The target is uS17, a bacterial protein of the small ribosomal subunit. Its site combines a patch of strands with neighbouring loops and is rich in positively charged side chains.

Target sequence: MSEEVSNTTTAPERERNLRKTRVGEVVSSAMDKTIVVRTVTRVPHPKFGKITKMVKKFYVHDEKNEAKVGDRVSIAETRPLSRLKRWRLVEILKH

The binder is an antibody Fv, numbered sequentially along each chain, and it starts as: VH: QITLKESGPTLVKPTQTLTLTCTFSGFSLSTSDIFLSWIRQPPGKALEWLASIGWDDGEYNNPSLKSRLTVTKDTSKNQVVLTMTNMDPVDTATYYCAREIWVGGSHLIVDVWGQGTLVTVSS VL: DIQMTQSPSSLSTSVGDRVTITCRASQGILDFLAWYQQKPGKAPKLLIYAADTLQSGVASRFSGSGSGTDFTFTISSLQPEDVATYFCQQNFDEVTTFGQGTKLEIK

In silico complex, binder last:
């Protein structure tokens, strides 16, 4: 669930949740219920202004062990599930 | 600018409980990309990760020692406390407090270490 | 747990020589490997992370390579201040583990 940045807790017991999503490629599925997803983002270089690639890797929870190396996936930020896992699998994209 | 300092007893008898405090400055544990970790090194042996704690309420303990370890934090005092029960002479080691950070979101690394405190367990 | 095995356990060589230390993981860890230098009586210092990325402020004579299970740490030209024990660390698995160390001395 995505919510606006400025939201506040206004209802009893409602959990405030800021969810970010990313799209990337699965580069490891060797661990049980855990995949490693690589994202590539093009950003301006802070000094030179030229476009550069920024590569990040995320530890992603895959409850059903359904994603495989090479899959394109959508992932979402979640509560920490372990020391390394801060993301969960949302869906495996068709191609 | 960033400092970590371990404090606590240097001599402990077998079966006693060890309590070590890490006092840190120059950063906050409320940031989701930072952990404070306890790592020990027995004399002449490899480093061993004990436990980590960060902005969330979760303890992340080495499973081989999980029943003996408790890590708590007091962010108002910039302190993290390690408690390790039922000490044995094999637990003699230098105990380090260390900061782990995510670099670029990709790798968790230990970028700052405390000076360490030697804890000797002997009868 | 992922075991990290270093080779050699000790090494004695001359100033100016090329030094090579290897680290082998018991299973694939991609590039989630770091190298540390520890001088006697001091805490480890991070030299290299992500297998081949030099930490800021670390001399360029230090380098690393490898991925998967086999990793190499190199000092291109040994200096007197490089006498230390060197450790690798995997931080791929939830339980991070360290190599047993390689003690480097000058003969």
């Amino acid at each position: 669930m995505s919510e606006e940045v400025s939201n506040t807790t206004t209802a009893p017991e409602r959990e405030r949740n800021l969810r970010k999503t990313r799209v990337g490629e699965v580069v490891s599925s060797a661990m049980d219920k855990t995949i490693v997803v690589r994202t590539v983002t093009r950003v301006p270089h802070p000094k030179f202004g030229k476009i550069t690639k920024m590569v990040k890797k995320f530890y992603v929870h895959d409850e059903k062990n359904e994603a495989k190396v090479g899959d394109r996936v959508s992932i979402a930020e979640t509560r920490p599930l372990s020391r390394l896992k801060r993301w969960r699998l949302v869906e495996i994209l068709k191609h | 600018q960033i400092t970590l300092k371990e404090s606590g007893p240097t001599l402990v008898k077998p079966t006693q409980t060890l309590t070590l405090t890490c006092t840190f400055s120059g950063f906050s544990l409320s940031t989701s990309d930072i952990f404070l970790s306890w790592i020990r090194q027995p004399p002449g042996k490899a480093l061993e990760w004990l436990a980590s704690i960060g902005w969330d309420d979760g303890e992340y303990n080495n499973p081989s020692l999980k029943s003996r370890l408790t890590v708590t934090k007091d962010t108002s005092k910039n302190q993290v406390v390690l408690t390790m029960t039922n000490m044995d002479p094999v637990d003699t080691a230098t105990y380090y407090c260390a900061r782990e950070i995510w670099v670029g979101g990709s790798h968790l690394i230990v970028d700052v270490w405390g000076q360490g405190t030697l804890v000797t367990v002997s009868s | 747990d992922i075991q990290m095995t270093q080779s050699p356990s000790s090494l004695s060589t001359s100033v100016g020589d090329r030094v090579t230390i290897t680290c082998r993981a018991s299973q694939g860890i991609l590039d989630f490997l770091a190298w540390y230098q520890q001088k006697p009586g001091k805490a480890p210092k991070l030299l290299i992370y992500a297998a081949d990325t030099l930490q800021s402020g670390v001399a360029s004579r230090f380098s690393g390579s490898g991925s998967g299970t086999d990793f190499t740490f190199t000092i291109s030209s040994l200096q007197p201040e490089d006498v230390a024990t060197y450790f690798c660390q995997q931080n791929f698995d939830e339980v991070t583990t360290f190599g047993q160390g390689t003690k480097l001395e000058i003969k």

Every structure and binding outcome here comes from computational prediction, not measurement. Each mutant is made from the parent sequence, the best design so far.

## Mutant 1

Heavy-chain S106 grazes target K57, and heavy-chain L108 rests against target R83. How does swapping S to R at position 106 and L to Q at position 108 affect affinity?

Result: Predicted affinity decreases, and no reliable pose emerges. Added positive charge near a lysine, or lost nonpolar packing, may be responsible.

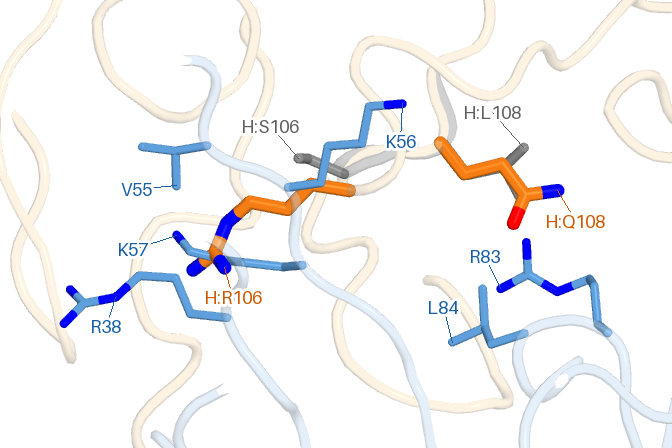
Heavy-chain S to R at 106 and L to Q at 108 are overlaid on the parent pose near target K57 and R83, with old side chains gray, new ones orange and target residues blue. The close-ups each come from a single predicted structure, whose polar contacts are dashed; a bond that most other predictions lack is treated as absent in the text.

## Mutant 2

Heavy-chain Y60 lies against target S82 and R83, while light-chain E94 hydrogen-bonds with target S82, R83 and L84. How would the binder fare with Y to N at position 60 and E to Q at position 94?

Result: Likely worse than the parent sequence, with its placement uncertain. An aromatic ring and a negative charge, both plausible partners for this basic loop, disappear together.

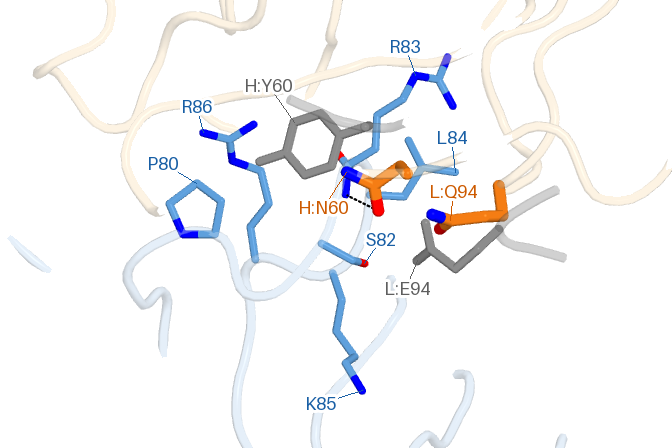
Heavy-chain Y to N at 60 and light-chain E to Q at 94, near target S82, R83 and L84.

## Mutant 3

Heavy-chain G105 brushes target K57, and light-chain L30 brushes target V27 and S28. With G to R at position 105 and L to I at position 30, does binding drop?

Result: Yes, predicted binding drops. No dependable pose shows why, though a bulky, positive arginine may suit this basic surface poorly.

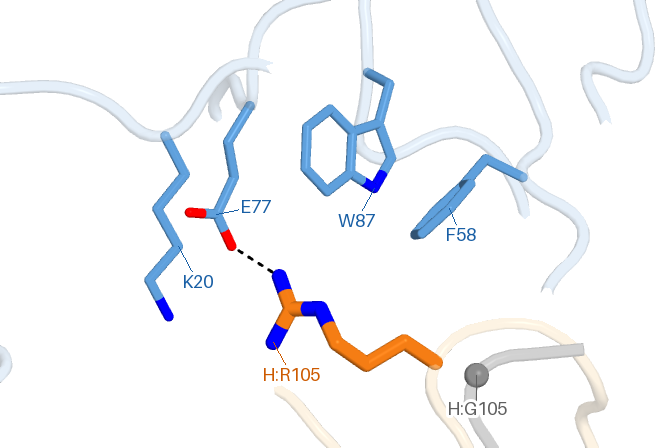
Heavy-chain G to R at 105, near target F58, E77 and W87.

## Mutant 4

Heavy-chain W102 contacts target L84, and light-chain F92 contacts target M31. Do W to Y at position 102 and F to L at position 92 make a weaker or stronger partner?

Result: Weaker, the prediction suggests, and the pose is unresolved. Both swaps shrink side chains that meet hydrophobic residues, which could cost packing.

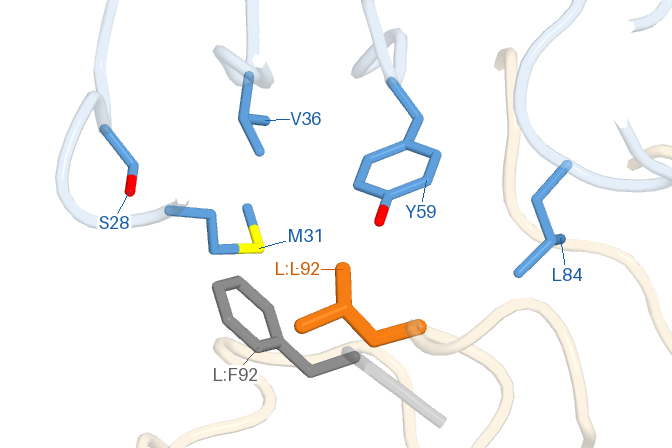
Light-chain F to L at 92, near target M31 and Y59.

## Mutant 5

Heavy-chain F35 presses against target R83, which light-chain T96 only skims. What do F to L at position 35 and T to P at position 96 do to affinity?

Result: Predicted affinity increases greatly, and both swaps enter the parent sequence. Light-chain P96 packs against target R83, while heavy-chain L35 only grazes target R83 and R86. Light-chain L30 and F32 also gain contact with target V36. Reshaping the space around the arginine may let the binder settle better, though neither swap can be credited alone.

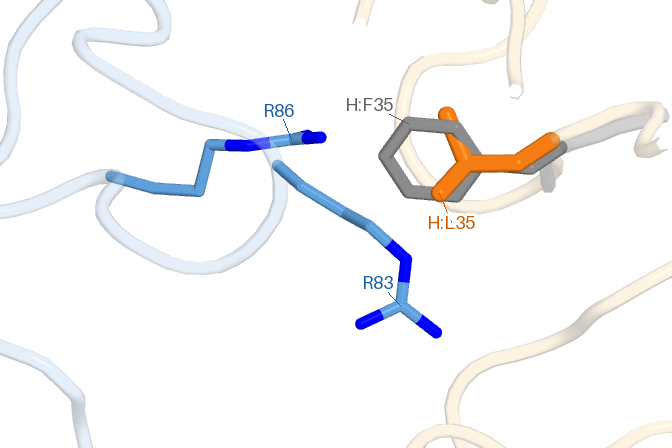
Heavy-chain F to L at 35, beside target R83 and R86.

## Mutant 6

Heavy-chain G104 scarcely reaches target V55 and K56. Were the binder to carry G to L at position 104, how would it fare?

Result: Likely better than the parent sequence, so the swap is kept. Heavy-chain L104 forms a backbone-to-backbone hydrogen bond with target K57. Leucine is less flexible than glycine and may hold the loop in a shape that pairs with the target strand.

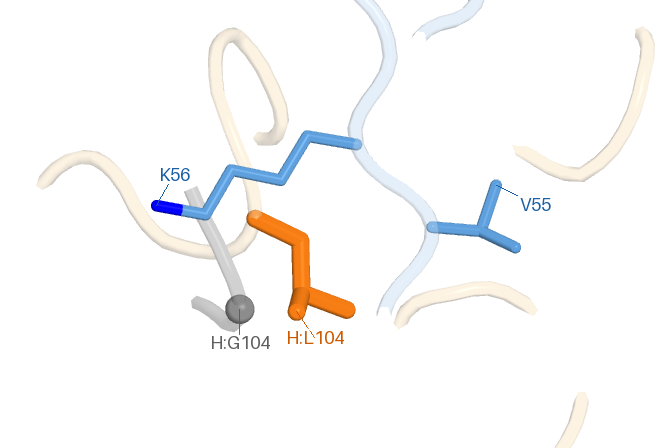
Heavy-chain G to L at 104, beside target V55 and K56.

## Mutant 7

Heavy-chain D56 sits against target P80, and light-chain P96 against target R83. Does binding drop with D to K at position 56 and P to R at position 96?

Result: Yes, computed binding drops steeply, leaving no trustworthy pose. Both swaps bring positive charge toward an already positive loop, so repulsion is a plausible cause.

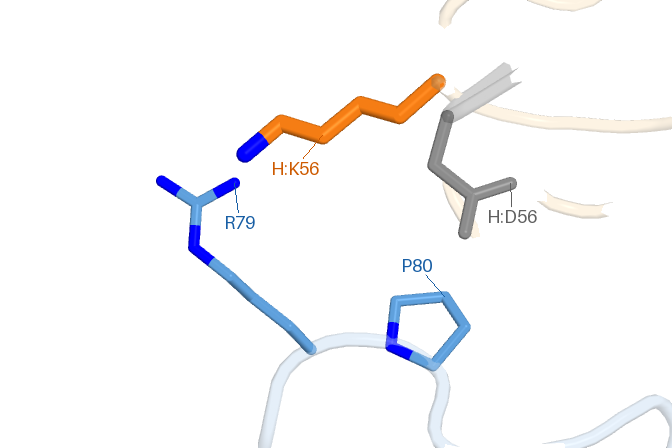
Heavy-chain D to K at 56, overlaid on the parent pose near target R79 and P80.

## Mutant 8

Heavy-chain L108 now leans on target L84. Is the mutant with L to W at position 108 a weaker or stronger partner?

Result: Much weaker, by prediction. The binder cannot be placed with confidence, and tryptophan is probably too large for the space leucine fills.

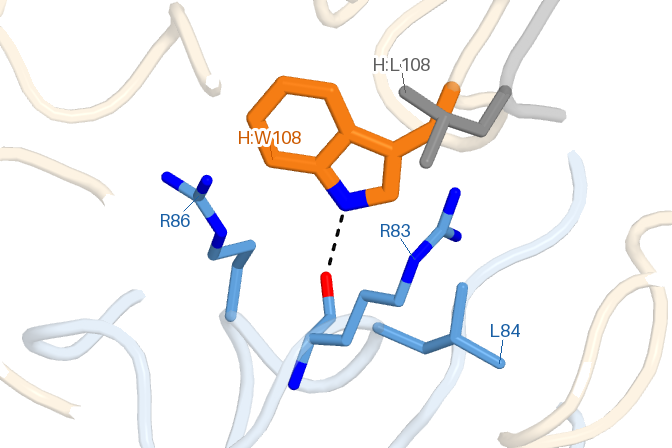
Heavy-chain L to W at 108, near target R83, L84 and R86.

## Mutant 9

Heavy-chain W102 now lies against target R86, and the backbone of light-chain D93 hydrogen-bonds to target R83. How does affinity respond to W to F at position 102 and D to T at position 93?

Result: Modelled affinity increases, and both swaps are carried forward. Heavy-chain F102 meets target L84 and R86, while light-chain T93 keeps only glancing contacts. The heavy-chain S32 backbone gains a hydrogen bond to target R86, heavy-chain L108 reaches target R83, and light-chain F92 reaches target Y59. The smaller ring may allow closer seating, but the light-chain swap could also contribute.

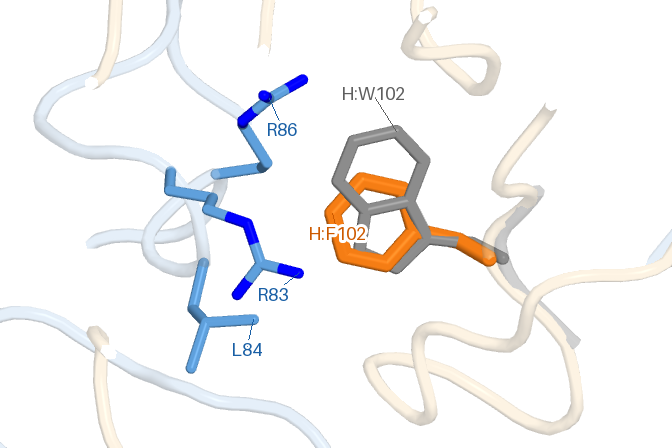
Heavy-chain W to F at 102, near target R83, L84 and R86.

## Mutant 10

Heavy-chain F102 touches target L84 and R86, and heavy-chain L104 pairs with the backbone of target K57. How would the binder fare with F to W at position 102 and L to G at position 104?

Result: Likely far worse than the parent sequence. Heavy-chain W102 packs only against target L84, and heavy-chain G104 loses the backbone bond. Heavy-chain S106 also loses its hydrogen bonds to target K57 and Y59, and its packing shifts from target F58 to K56 and K57. The loop seems to slip along the strand.

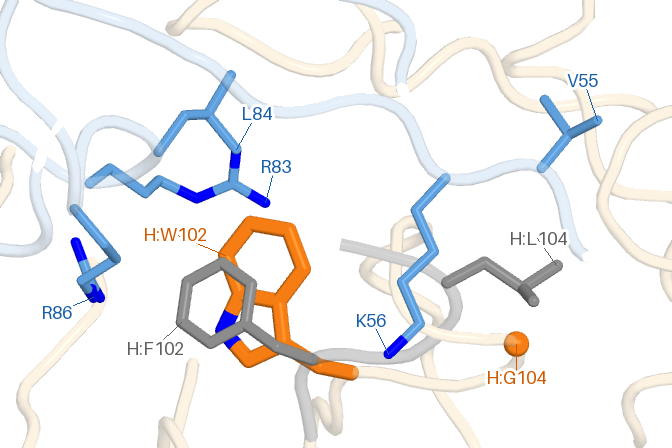
Heavy-chain F to W at 102 and L to G at 104, near target V55, K56, L84 and R86.

## Mutant 11

Heavy-chain W55 rests on target P80. With W to Y at position 55, does binding drop?

Result: No, predicted binding holds about steady, and the parent sequence stays. Tyrosine keeps the contact, suggesting that either aromatic ring can cover the proline.

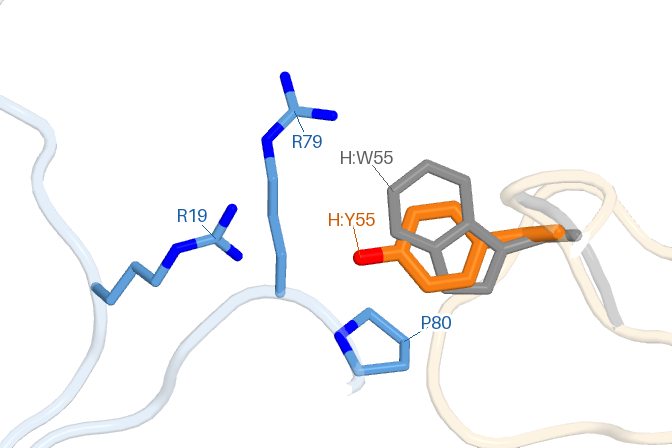
Heavy-chain W to Y at 55, near target R19, R79 and P80.

## Mutant 12

Light-chain F32 contacts target V36 and K57, and light-chain P96 contacts target R83. Do F to Y at position 32 and P to T at position 96 give a weaker or stronger partner?

Result: Weaker, it appears from the model. Light-chain Y32 trades target V36 for Y59, and light-chain D31 stops packing against target K57. Light-chain T96 still meets target R83, so the cost may lie in the shifted ring or in losing proline's rigidity.

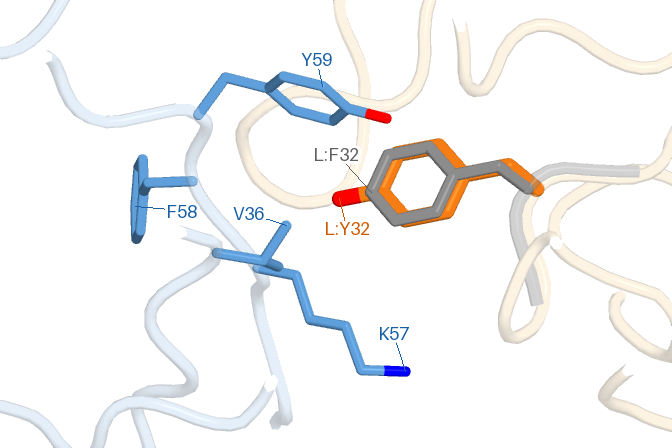
Light-chain F to Y at 32, near target V36, K57 and Y59.

## Mutant 13

Heavy-chain Y60 covers target S82 and R83, and light-chain L30 touches target V36. What is the effect on affinity of Y to D at position 60 and L to W at position 30?

Result: Predicted affinity decreases sharply. Heavy-chain D60 still touches target R83 and hydrogen-bonds to its backbone, but leaves target S82. Light-chain W30 lies on target V27, S28 and K57, and neither it nor light-chain F32 packs against target V36. The new contacts apparently fail to replace the lost packing.

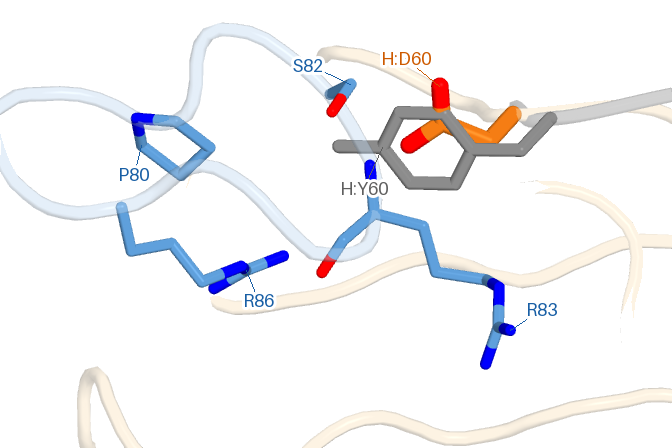
Heavy-chain Y to D at 60, near target S82 and R83.

## Mutant 14

Light-chain T53 has no lasting contact with the target. Were the binder to carry T to N at position 53, how would it fare?

Result: Likely on par with the parent sequence, which is retained. Asparagine makes no steady contact either, which probably explains the tolerance. Elsewhere, heavy-chain H107 gains packing with target K57, and light-chain F92 loses it with target Y59.

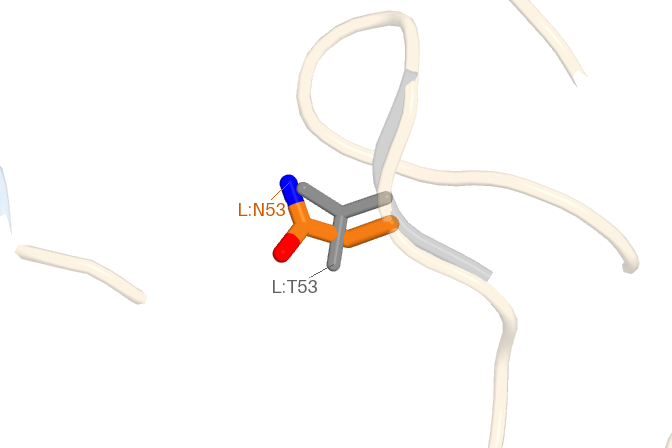
Light-chain T to N at 53, with no target residue close enough to draw.

## Mutant 15

Heavy-chain Y60 rests on target S82 and R83, and heavy-chain L104 bonds to the backbone of target K57. Does binding drop with Y to T at position 60 and L to D at position 104?

Result: Yes, it is predicted to drop heavily, and no clear pose forms. Losing the ring or unsettling the strand pairing may outweigh any attraction between aspartate and the target's lysines.

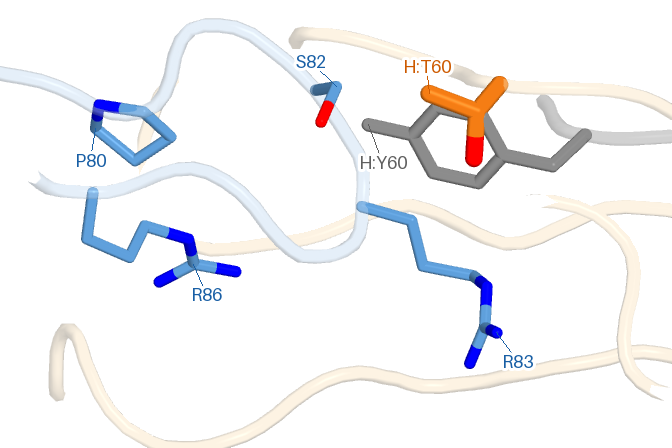
Heavy-chain Y to T at 60, near target S82 and R83.

## Mutant 16

Heavy-chain G105 skims target K56, K57 and F58, while light-chain L30 sits on target V36. Is the mutant with G to Y at position 105 and L to R at position 30 a weaker or stronger partner?

Result: Far weaker, as modelled, with no convincing pose. The glycine's position may have no room for a large side chain, and arginine is a poor match for a valine on a basic surface.

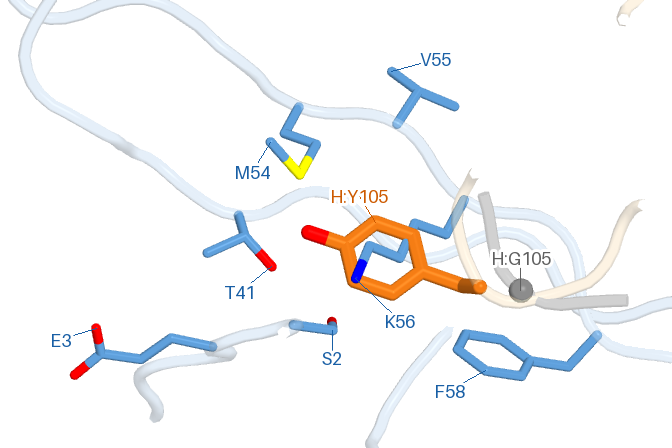
Heavy-chain G to Y at 105, overlaid on the parent pose near target V55, K56 and F58.

## Mutant 17

The backbone of heavy-chain S32 hydrogen-bonds to target R86, and light-chain F32 lies against target V36 and K57. How do heavy-chain S to Y and light-chain F to E, each at position 32, affect affinity?

Result: Computed affinity decreases. The tyrosine hydrogen-bonds to target E77, and the glutamate bonds to and packs against target Y59, replacing the old contacts. Light-chain F92 shifts its packing from target Y59 to S28, and light-chain D31 loses packing with target K57. The new polar bonds seem not to repay these losses.

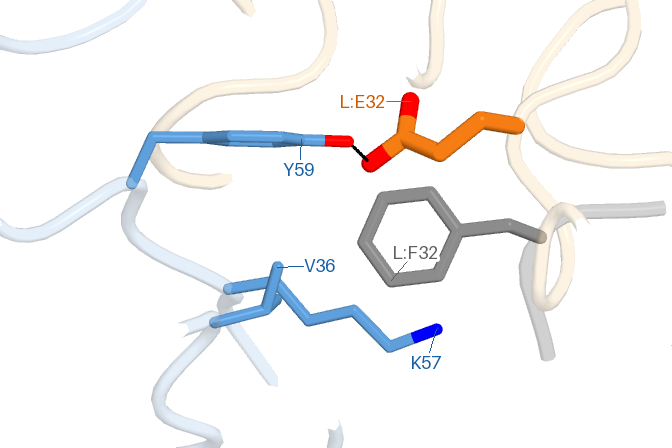
Light-chain F to E at 32, near target V36, K57 and Y59.

## Mutant 18

Heavy-chain D56 touches target P80. Heavy-chain S106 hydrogen-bonds to the backbones of target K57 and Y59 and nestles against target F58 and Y59. Does binding drop with D to S at position 56 and S to T at position 106?

Result: Yes, predicted binding drops a long way. Heavy-chain S56 hardly reaches target P80. Heavy-chain T106 keeps the bond to target K57 but loses the one to Y59, and light-chain D31 loses packing with target K57. Threonine's extra methyl may disturb a close fit, although removing the aspartate could matter as much.

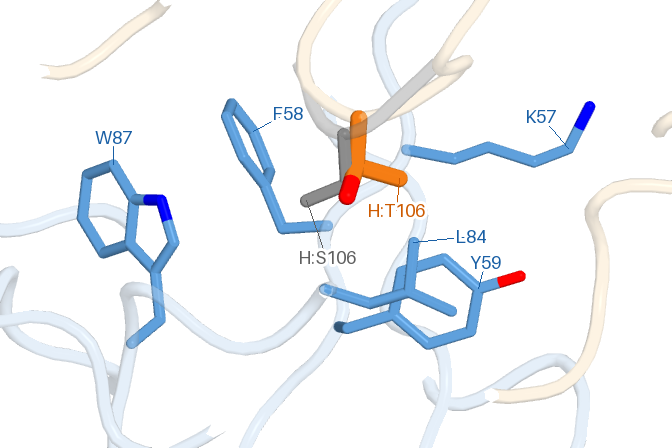
Heavy-chain S to T at 106, near target K57, F58 and Y59.

## What the predictions favor

The best design is mutant 9, predicted to bind far better than the start, with a confidently modelled interface. It carries heavy-chain F to L at 35, W to F at 102 and G to L at 104, plus light-chain D to T at 93 and T to P at 96.

Final sequence: VH: QITLKESGPTLVKPTQTLTLTCTFSGFSLSTSDILLSWIRQPPGKALEWLASIGWDDGEYNNPSLKSRLTVTKDTSKNQVVLTMTNMDPVDTATYYCAREIFVLGSHLIVDVWGQGTLVTVSS VL: DIQMTQSPSSLSTSVGDRVTITCRASQGILDFLAWYQQKPGKAPKLLIYAADTLQSGVASRFSGSGSGTDFTFTISSLQPEDVATYFCQQNFTEVPTFGQGTKLEIK

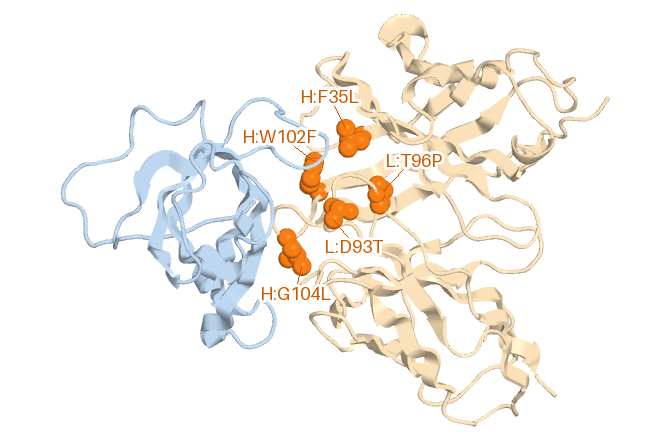
The whole final complex, with the target pale blue, the binder pale orange and side chains that differ from the start as orange spheres.

The predictions favor enclosing target R83 and its loop with both polar and nonpolar partners. Heavy-chain E100 supplies a salt bridge, light-chain N91 and E94 supply hydrogen bonds, and heavy-chain W49, Y60 and L108 pack alongside light-chain P96. Nearby, phenylalanine at heavy-chain 102 fits target L84 and R86, while target P80 accepts tryptophan or tyrosine at heavy-chain 55, next to heavy-chain D56.

Along target K57 to Y59, they favor backbone pairing, with leucine at heavy-chain 104 followed by a small glycine and serine. Hydrophobic light-chain L30, F32 and F92 cover target V36, M31 and Y59, and acidic light-chain D31 pairs with target K57.

They disfavor added positive charge, extra bulk at heavy-chain 105 or 108, and loss of the ring at heavy-chain 60 or of packing on target V36. Apart from the warning at heavy-chain 108, these cautions come from paired swaps, so each position's share remains uncertain.